# Exploring a minibinder for an Algoriphagus lacus protein

The target is a leucine-rich repeat domain-containing protein from Algoriphagus lacus.

Target sequence: MEGLELSELKEFEVHYCNALESVNGITGFSNNLIKVVFDNCKKLKYYEGLRFALNIEVLIMTNCGDIPSLFWLSDLKKLKLLNFFNTKLVDGDTSFCLPIDEVIFKNQNYYNFKQVDFDRNN

Starting binder: MRASALLRIVPPTGASASDIDEIEFTAQFGPDAPPITVRKLRTELSADGKEAYLIFFAVDGGVLRLRMSPEQADEFLAELREALRRR

In silico complex, binder last:
Amino acid sequence: MEGLELSELKEFEVHYCNALESVNGITGFSNNLIKVVFDNCKKLKYYEGLRFALNIEVLIMTNCGDIPSLFWLSDLKKLKLLNFFNTKLVDGDTSFCLPIDEVIFKNQNYYNFKQVDFDRNN
Amino acid sequence: MRASALLRIVPPTGASASDIDEIEFTAQFGPDAPPITVRKLRTELSADGKEAYLIFFAVDGGVLRLRMSPEQADEFLAELREALRRR
Repeated sequence: MEGLELSELKEFEVHYCNALESVNGITGFSNNLIKVVFDNCKKLKYYEGLRFALNIEVLIMTNCGDIPSLFWLSDLKKLKLLNFFNTKLVDGDTSFCLPIDEVIFKNQNYYNFKQVDFDRNN
Repeated sequence: MRASALLRIVPPTGASASDIDEIEFTAQFGPDAPPITVRKLRTELSADGKEAYLIFFAVDGGVLRLRMSPEQADEFLAELREALRRR
């Protein structure tokens, strides 16, 4: 038995997995994912596989390894909450976060949009 | 749709009786993903009974939490029980 397909997986959370470097292979169970959490995954650096999780509504990447770019957020049309607090965005381009209802991150001087630009009090 | 969870029970090097609580679980996010060795598995159902949670505690302190249908969880747990029986 080589493995089990988790095609009905709805939430996927990983906490304190210090050997994890990539999530590019989640395509096999991404169709039903609603919530994805990476927390304290300090070696994580290849995030682009998340682009295939087209139905996610909540994405949390807190206290994790640096994110090279968030360009792939444009594929995530249902994303309502994005939180990458204490995770650095290398290219500094937070413009891909603008369509998302709730966005949480720690400001860096080189980001083009800051947390205040995402505070939605209306 | 091609990703798989590969469960492998690793015999203890020291042959400890408590080693039946250790489970090697590989979550494959691609062919290069490192395996996660699970020391404890916890299962829960949602209050309405429509969701199942599988919570894997890794020996290195990592935690993997999965939410799925109860039917999918039963299938996974059946595979796990069979693997443990063959030890």

All structures and binding effects described here are computed predictions, not measurements.

## Trial 1: phenylalanine 29 to serine, arginine 67 to asparagine, glutamate 75 to phenylalanine

In the starting binder, our first reference, Phe29 rests against target Phe12 and Phe29. Binder Arg67 pairs its backbone with target Lys10 and Glu11 and salt-bridges the latter, while binder Glu75 has no steady partner. Say we make all three replacements: gain, loss, or no real change?

Result: A large predicted loss, with no reliable bound arrangement. Removing aromatic packing and a salt bridge may both contribute. The reference stays.

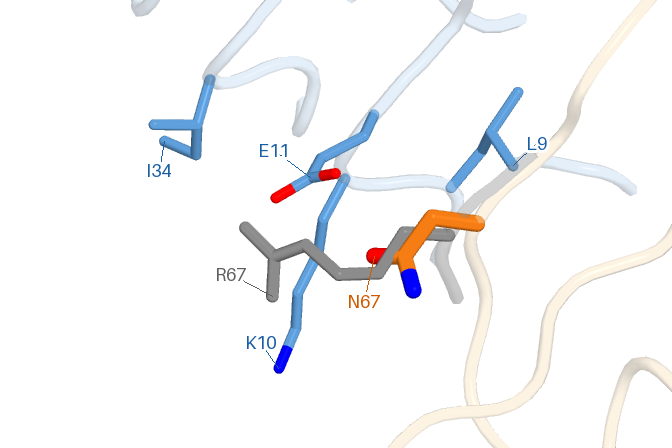
Arginine 67 (gray) to asparagine (orange), with target Leu9, Lys10 and Glu11 (blue). Each close-up shows one of several predicted models, with close polar atoms joined by dashes; a bond that most other predictions lack is treated as absent in the text.

## Trial 2: arginine 8 to asparagine

Binder Arg8, on the first strand, makes no lasting target contact. Quick check: gain, loss, or wash?

Result: A predicted wash, so the reference stands. Asn8 only grazes target Glu2 and Gly3, apparently adding little.

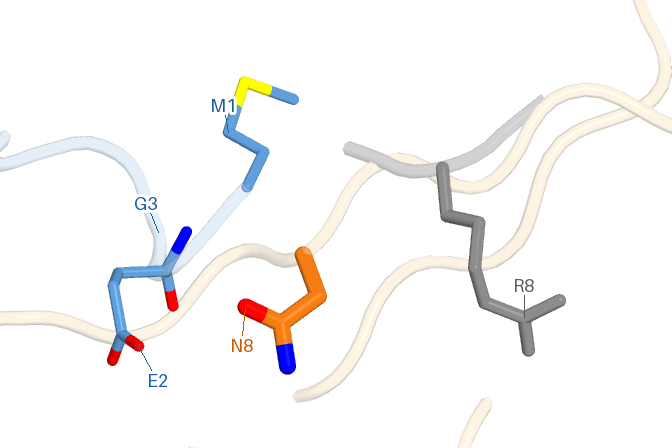
Arginine 8 to asparagine, old binder overlaid on the new pose, with target Met1, Glu2 and Gly3.

## Trial 3: glutamate 51 to aspartate

Binder loop residue Glu51 forms a salt bridge with target Lys10. Does shortening it strengthen binding?

Result: Yes, predicted binding strengthens greatly, and this becomes the reference. Asp51 keeps the bridge, and binder Arg67 no longer sits near the like-charged target Lys10. The shorter acid may hold that lysine in a more favorable position.

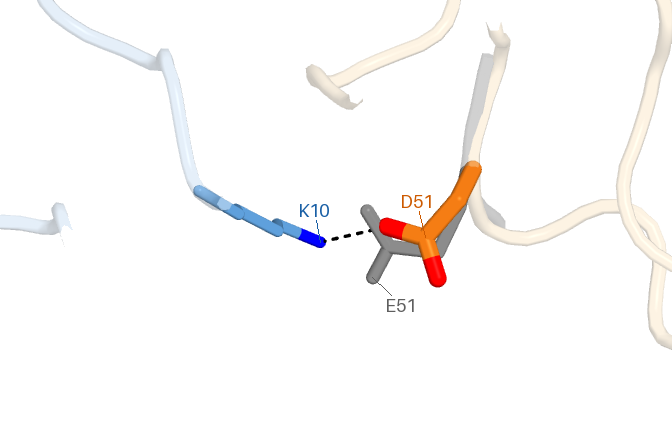
Glutamate 51 to aspartate, with target Lys10.

## Trial 4: arginine 65 to lysine, arginine 67 to lysine

On the binder's fifth strand, Arg65 and Arg67 salt-bridge target Glu13 and Glu11, respectively. What do two lysines do to binding?

Result: They impair predicted binding and are dropped. Backbone pairing and the Glu11 bridge survive, but Lys65 loses the bridge to target Glu13. Positive charge alone seems insufficient, perhaps because lysine lacks arginine's reach and forked tip.

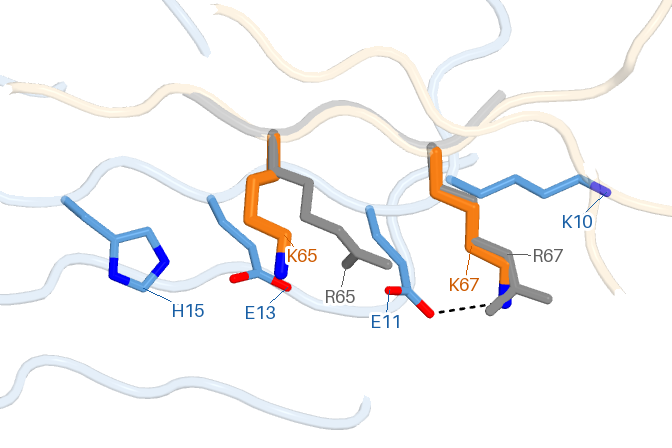
Arginines 65 and 67 to lysine, with target Glu11 and Glu13.

## Trial 5: leucine 64 to threonine

Leu64, on the same binder strand, touches target Val14. Would you expect threonine to loosen the hold?

Result: No, the modelled hold is about unchanged, and the reference keeps leucine. Thr64 leans on target Phe12 instead, plausibly an even trade.

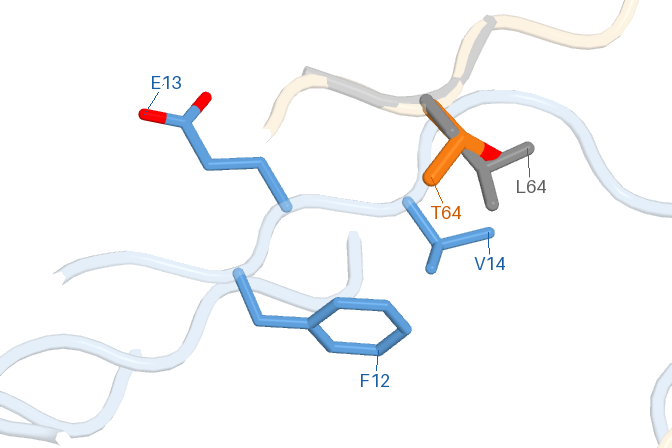
Leucine 64 to threonine, with target Phe12, Glu13 and Val14.

## Trial 6: alanine 5 to serine, aspartate 32 to phenylalanine

In the binder's loops, Ala5 shares a backbone hydrogen bond with target Gly28 and touches target Phe29, while Asp32 skims target Asn24 and Gly25. Say we replace both: gain, loss, or no real change?

Result: A predicted loss, so neither is kept. Ser5 gives up both of alanine's contacts, and Phe32 finds no steady partner. A hydroxyl may suit the aromatic patch poorly, though its effect is not isolated.

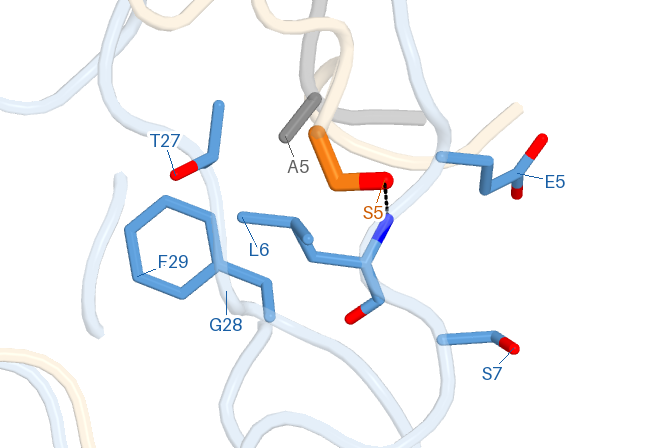
Alanine 5 to serine, with target Leu6, Gly28 and Phe29.

## Trial 7: leucine 6 to methionine, phenylalanine 76 to tyrosine

Binder loop residue Leu6 brushes target Gly3 and Leu4, and Phe76 on the binder's helix lies against target Leu4. Is this pair a gain, loss, or wash?

Result: A computed loss, leaving the reference in place. Met6 remains peripheral and Tyr76 touches target Leu4 and Leu6, but binder Ser69 loses target Glu8, and binder Gln72 loses target Leu6. The added hydroxyl may nudge the helix aside.

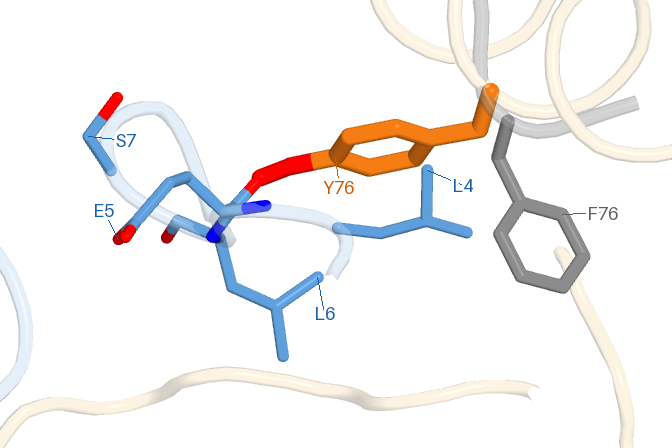
Phenylalanine 76 to tyrosine, with target Leu4 and Leu6.

## Trial 8: proline 34 to glutamate, arginine 65 to threonine, alanine 83 to valine

Binder loop residue Pro34 sits on target Ala19 and Leu20. Binder Arg65 bridges to target Glu13, and Ala83 on the helix scarcely reaches target Met1. Do these replacements strengthen binding?

Result: No, predicted binding gets much weaker, with no dependable complex, and none is kept. Losing a salt bridge and putting charge beside nonpolar residues are both plausible causes.

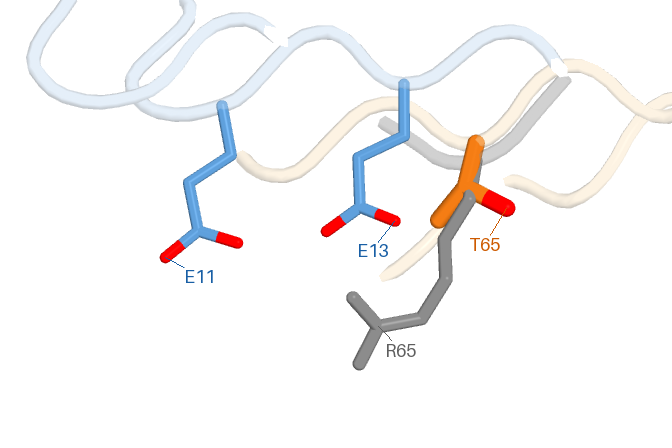
Arginine 65 to threonine, with target Glu11 and Glu13.

## Trial 9: glycine 30 to phenylalanine, glycine 62 to serine

Binder loop residue Gly30 has no stable contact, and Gly62 on the fifth strand grazes target His15 and Tyr16. What does adding side chains do?

Result: It enhances predicted binding, and both join the reference. Phe30 nestles among target Phe12, Leu20, Val23, Gly25 and Ile26, while Ser62 meets target Cys17. Binder Asp32 also gains hydrogen bonds to target Ser22 and Gly25. Covering the hydrophobic patch probably helps, though either replacement could contribute.

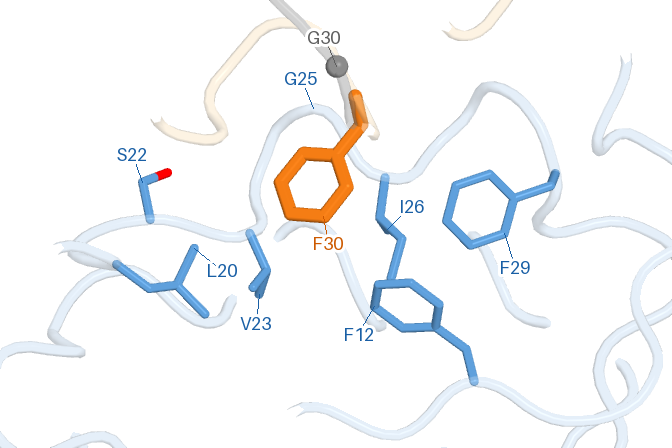
Glycine 30 to phenylalanine, with target Phe12, Leu20, Val23 and Ile26.

## Trial 10: glutamine 72 to glutamate

Gln72, on the binder's helix, touches target Glu8 and hydrogen-bonds to its backbone. Would you expect an acid here to loosen the hold?

Result: No, the predicted hold barely changes, and the reference stays. Glu72 adds contact with target Leu6 but loses the hydrogen bond and brings like charge near target Glu8, effects that may cancel.

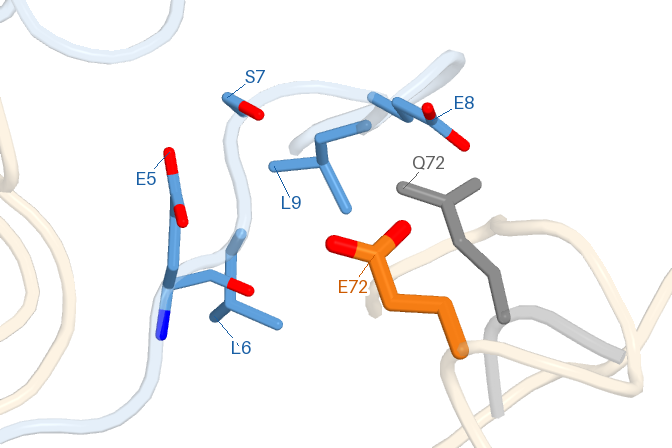
Glutamine 72 to glutamate, with target Leu6 and Glu8.

## Trial 11: serine 62 to tyrosine, methionine 68 to leucine

Along the binder's fifth strand, Ser62 contacts target Cys17 and Met68 contacts target Leu9. Say we replace both: gain, loss, or no real change?

Result: A large predicted loss, and both are discarded. Those contacts persist, Tyr62 adds target Tyr16, and binder Gln72 stops packing against target Glu8. These small shifts do not explain so steep a drop.

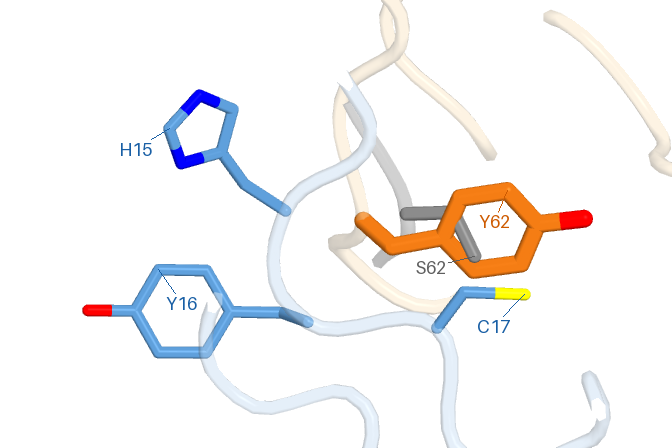
Serine 62 to tyrosine, with target His15, Tyr16 and Cys17.

## Trial 12: leucine 6 to valine, leucine 7 to valine, glutamine 72 to glutamate

Binder loop residues Leu6 and Leu7 lack steady partners, while binder Gln72 engages target Glu8. Quick check on the trio: gain, loss, or wash?

Result: A predicted gain, giving a new reference. Val6 touches target Gly3, Val7 pairs its backbone with target Leu4, and binder Ile9 settles against that leucine. Glu72 hydrogen-bonds to the backbone of target Ser7 and Glu8. Since Glu72 alone made little difference, the valines probably matter, perhaps because their branched side chains favor an extended backbone.

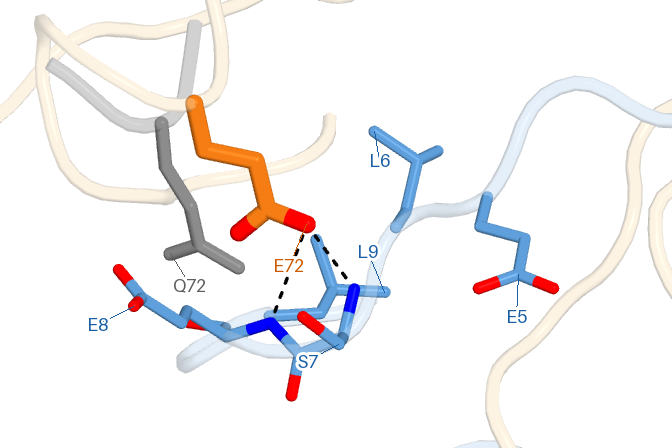
Glutamine 72 to glutamate, with target Leu6, Ser7 and Glu8.

## Trial 13: serine 4 to tyrosine, arginine 65 to glutamate, methionine 68 to phenylalanine

Binder loop residue Ser4 contacts target Glu5, Ser7 and Gly28. Binder Arg65 bridges to target Glu13, and binder Met68 rests on target Leu6 and Leu9. Does this combination strengthen binding?

Result: No, computed binding is far weaker, with no trustworthy placement, so the reference holds. Glu65 would probably repel target Glu13, and the two rings may crowd their sites.

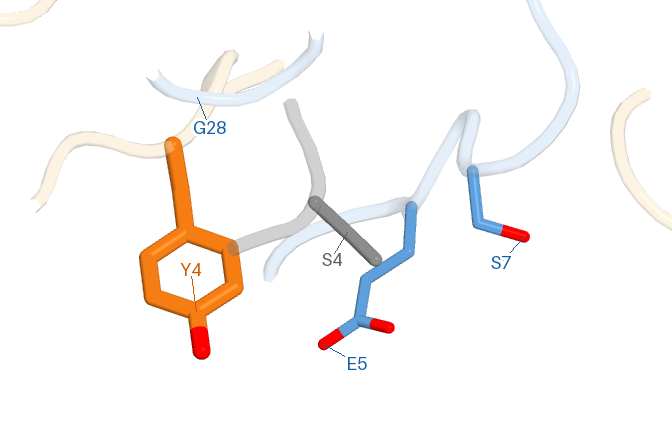
Serine 4 to tyrosine, overlaid on the earlier design's pose, with target Glu5, Ser7 and Gly28.

## Trial 14: arginine 8 to asparagine

Binder Arg8, now following two valines, still has no steady target contact. What does asparagine do in this setting?

Result: It impairs predicted binding and is not kept. Asn8 merely brushes the target's first three residues, while binder Ala3, Ile9 and Asp32 lose contacts with target Gly28, Leu4 and Gly25, respectively. Given the neutral outcome in trial 2, the newly engaged segment may be more sensitive to its neighbors.

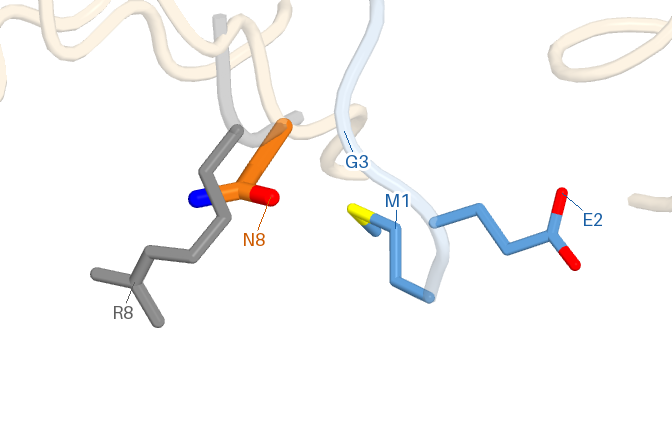
Arginine 8 to asparagine, with target Met1, Glu2 and Gly3.

## Trial 15: arginine 2 to lysine, alanine 33 to methionine

In the binder's loops, Arg2 skims target Asn31 and Ala33 has no regular partner. Would you expect these replacements to loosen the hold?

Result: No, the predicted hold is much the same, and neither is adopted. Lys2 stays marginal. Met33 reaches target Leu20 as binder Pro34 loses it, apparently just an exchange.

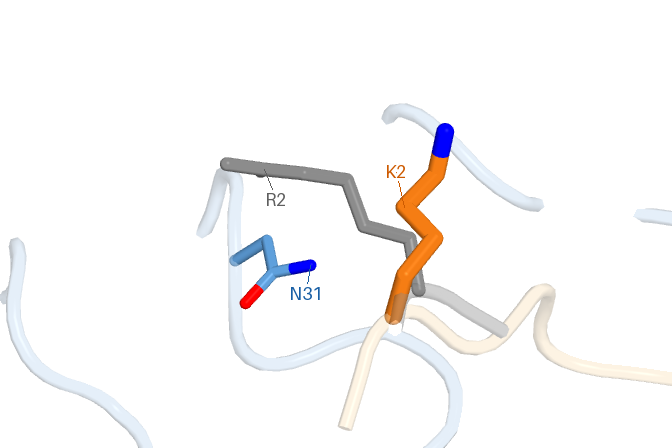
Arginine 2 to lysine, with target Asn31.

## Trial 16: glutamate 72 to aspartate, phenylalanine 76 to glutamine

On the binder's helix, Glu72 bonds to the backbone of target Ser7 and Glu8, and Phe76 covers target Leu4 and Leu6. Say we replace both: gain, loss, or no real change?

Result: A large predicted loss, so the reference remains. Asp72 loses those bonds, and Gln76 contacts target Leu4 and Glu5 but not Leu6. Shorter reach and poorer hydrophobic cover may both contribute.

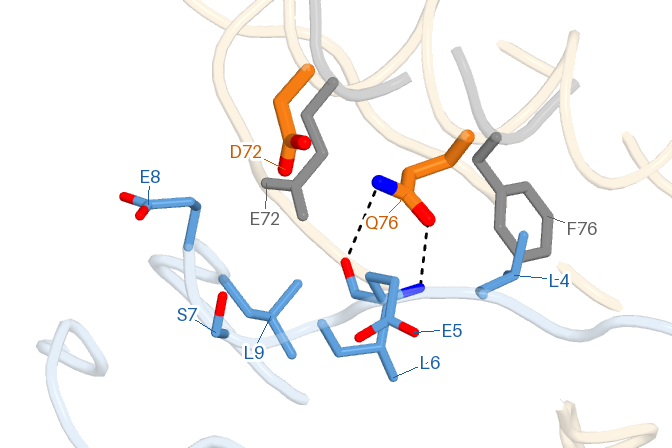
Glutamate 72 to aspartate and phenylalanine 76 to glutamine, with target Leu4 through Leu9.

## What does this target want from a binder?

The best design comes from trial 12 and is predicted to bind far better than the start. It carries Val6, Val7, Phe30, Asp51, Ser62 and Glu72.

Final binder: MRASAVVRIVPPTGASASDIDEIEFTAQFFPDAPPITVRKLRTELSADGKDAYLIFFAVDGSVLRLRMSPEEADEFLAELREALRRR

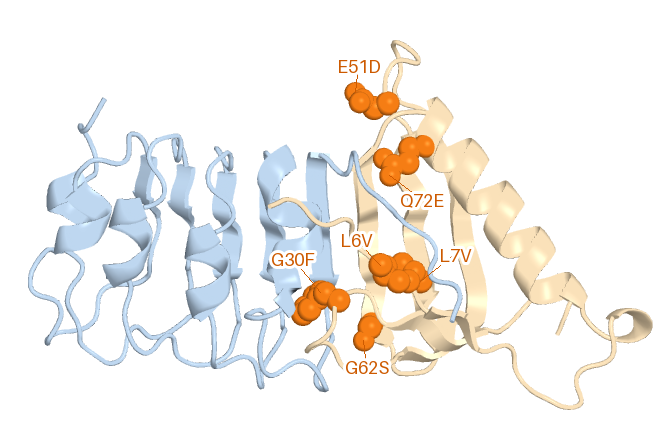
The final complex, with the target pale blue, the binder pale orange and replaced side chains as orange spheres.

The predictions favor a binder strand, residues 62 to 68, paired along target Lys10 to Tyr16. Binder Arg65 and Arg67 meet the target's glutamates, and the short Asp51 meets its Lys10. Nonpolar side chains flank this pairing: binder Phe29, Phe30 and Leu66 around target Phe12, and binder Met68 and Phe76 over target Leu4, Leu6 and Leu9. They also favor small residues at binder positions 4, 5 and 62, valines at 6 and 7, and glutamate or glutamine at 72. Position 64 tolerates threonine.

The predictions argue against replacing binder Arg65, adding polarity at 5 or 76, or placing asparagine at 8 beside the valines. Except for the last, these cautions rest on combined replacements, so each residue's share remains uncertain.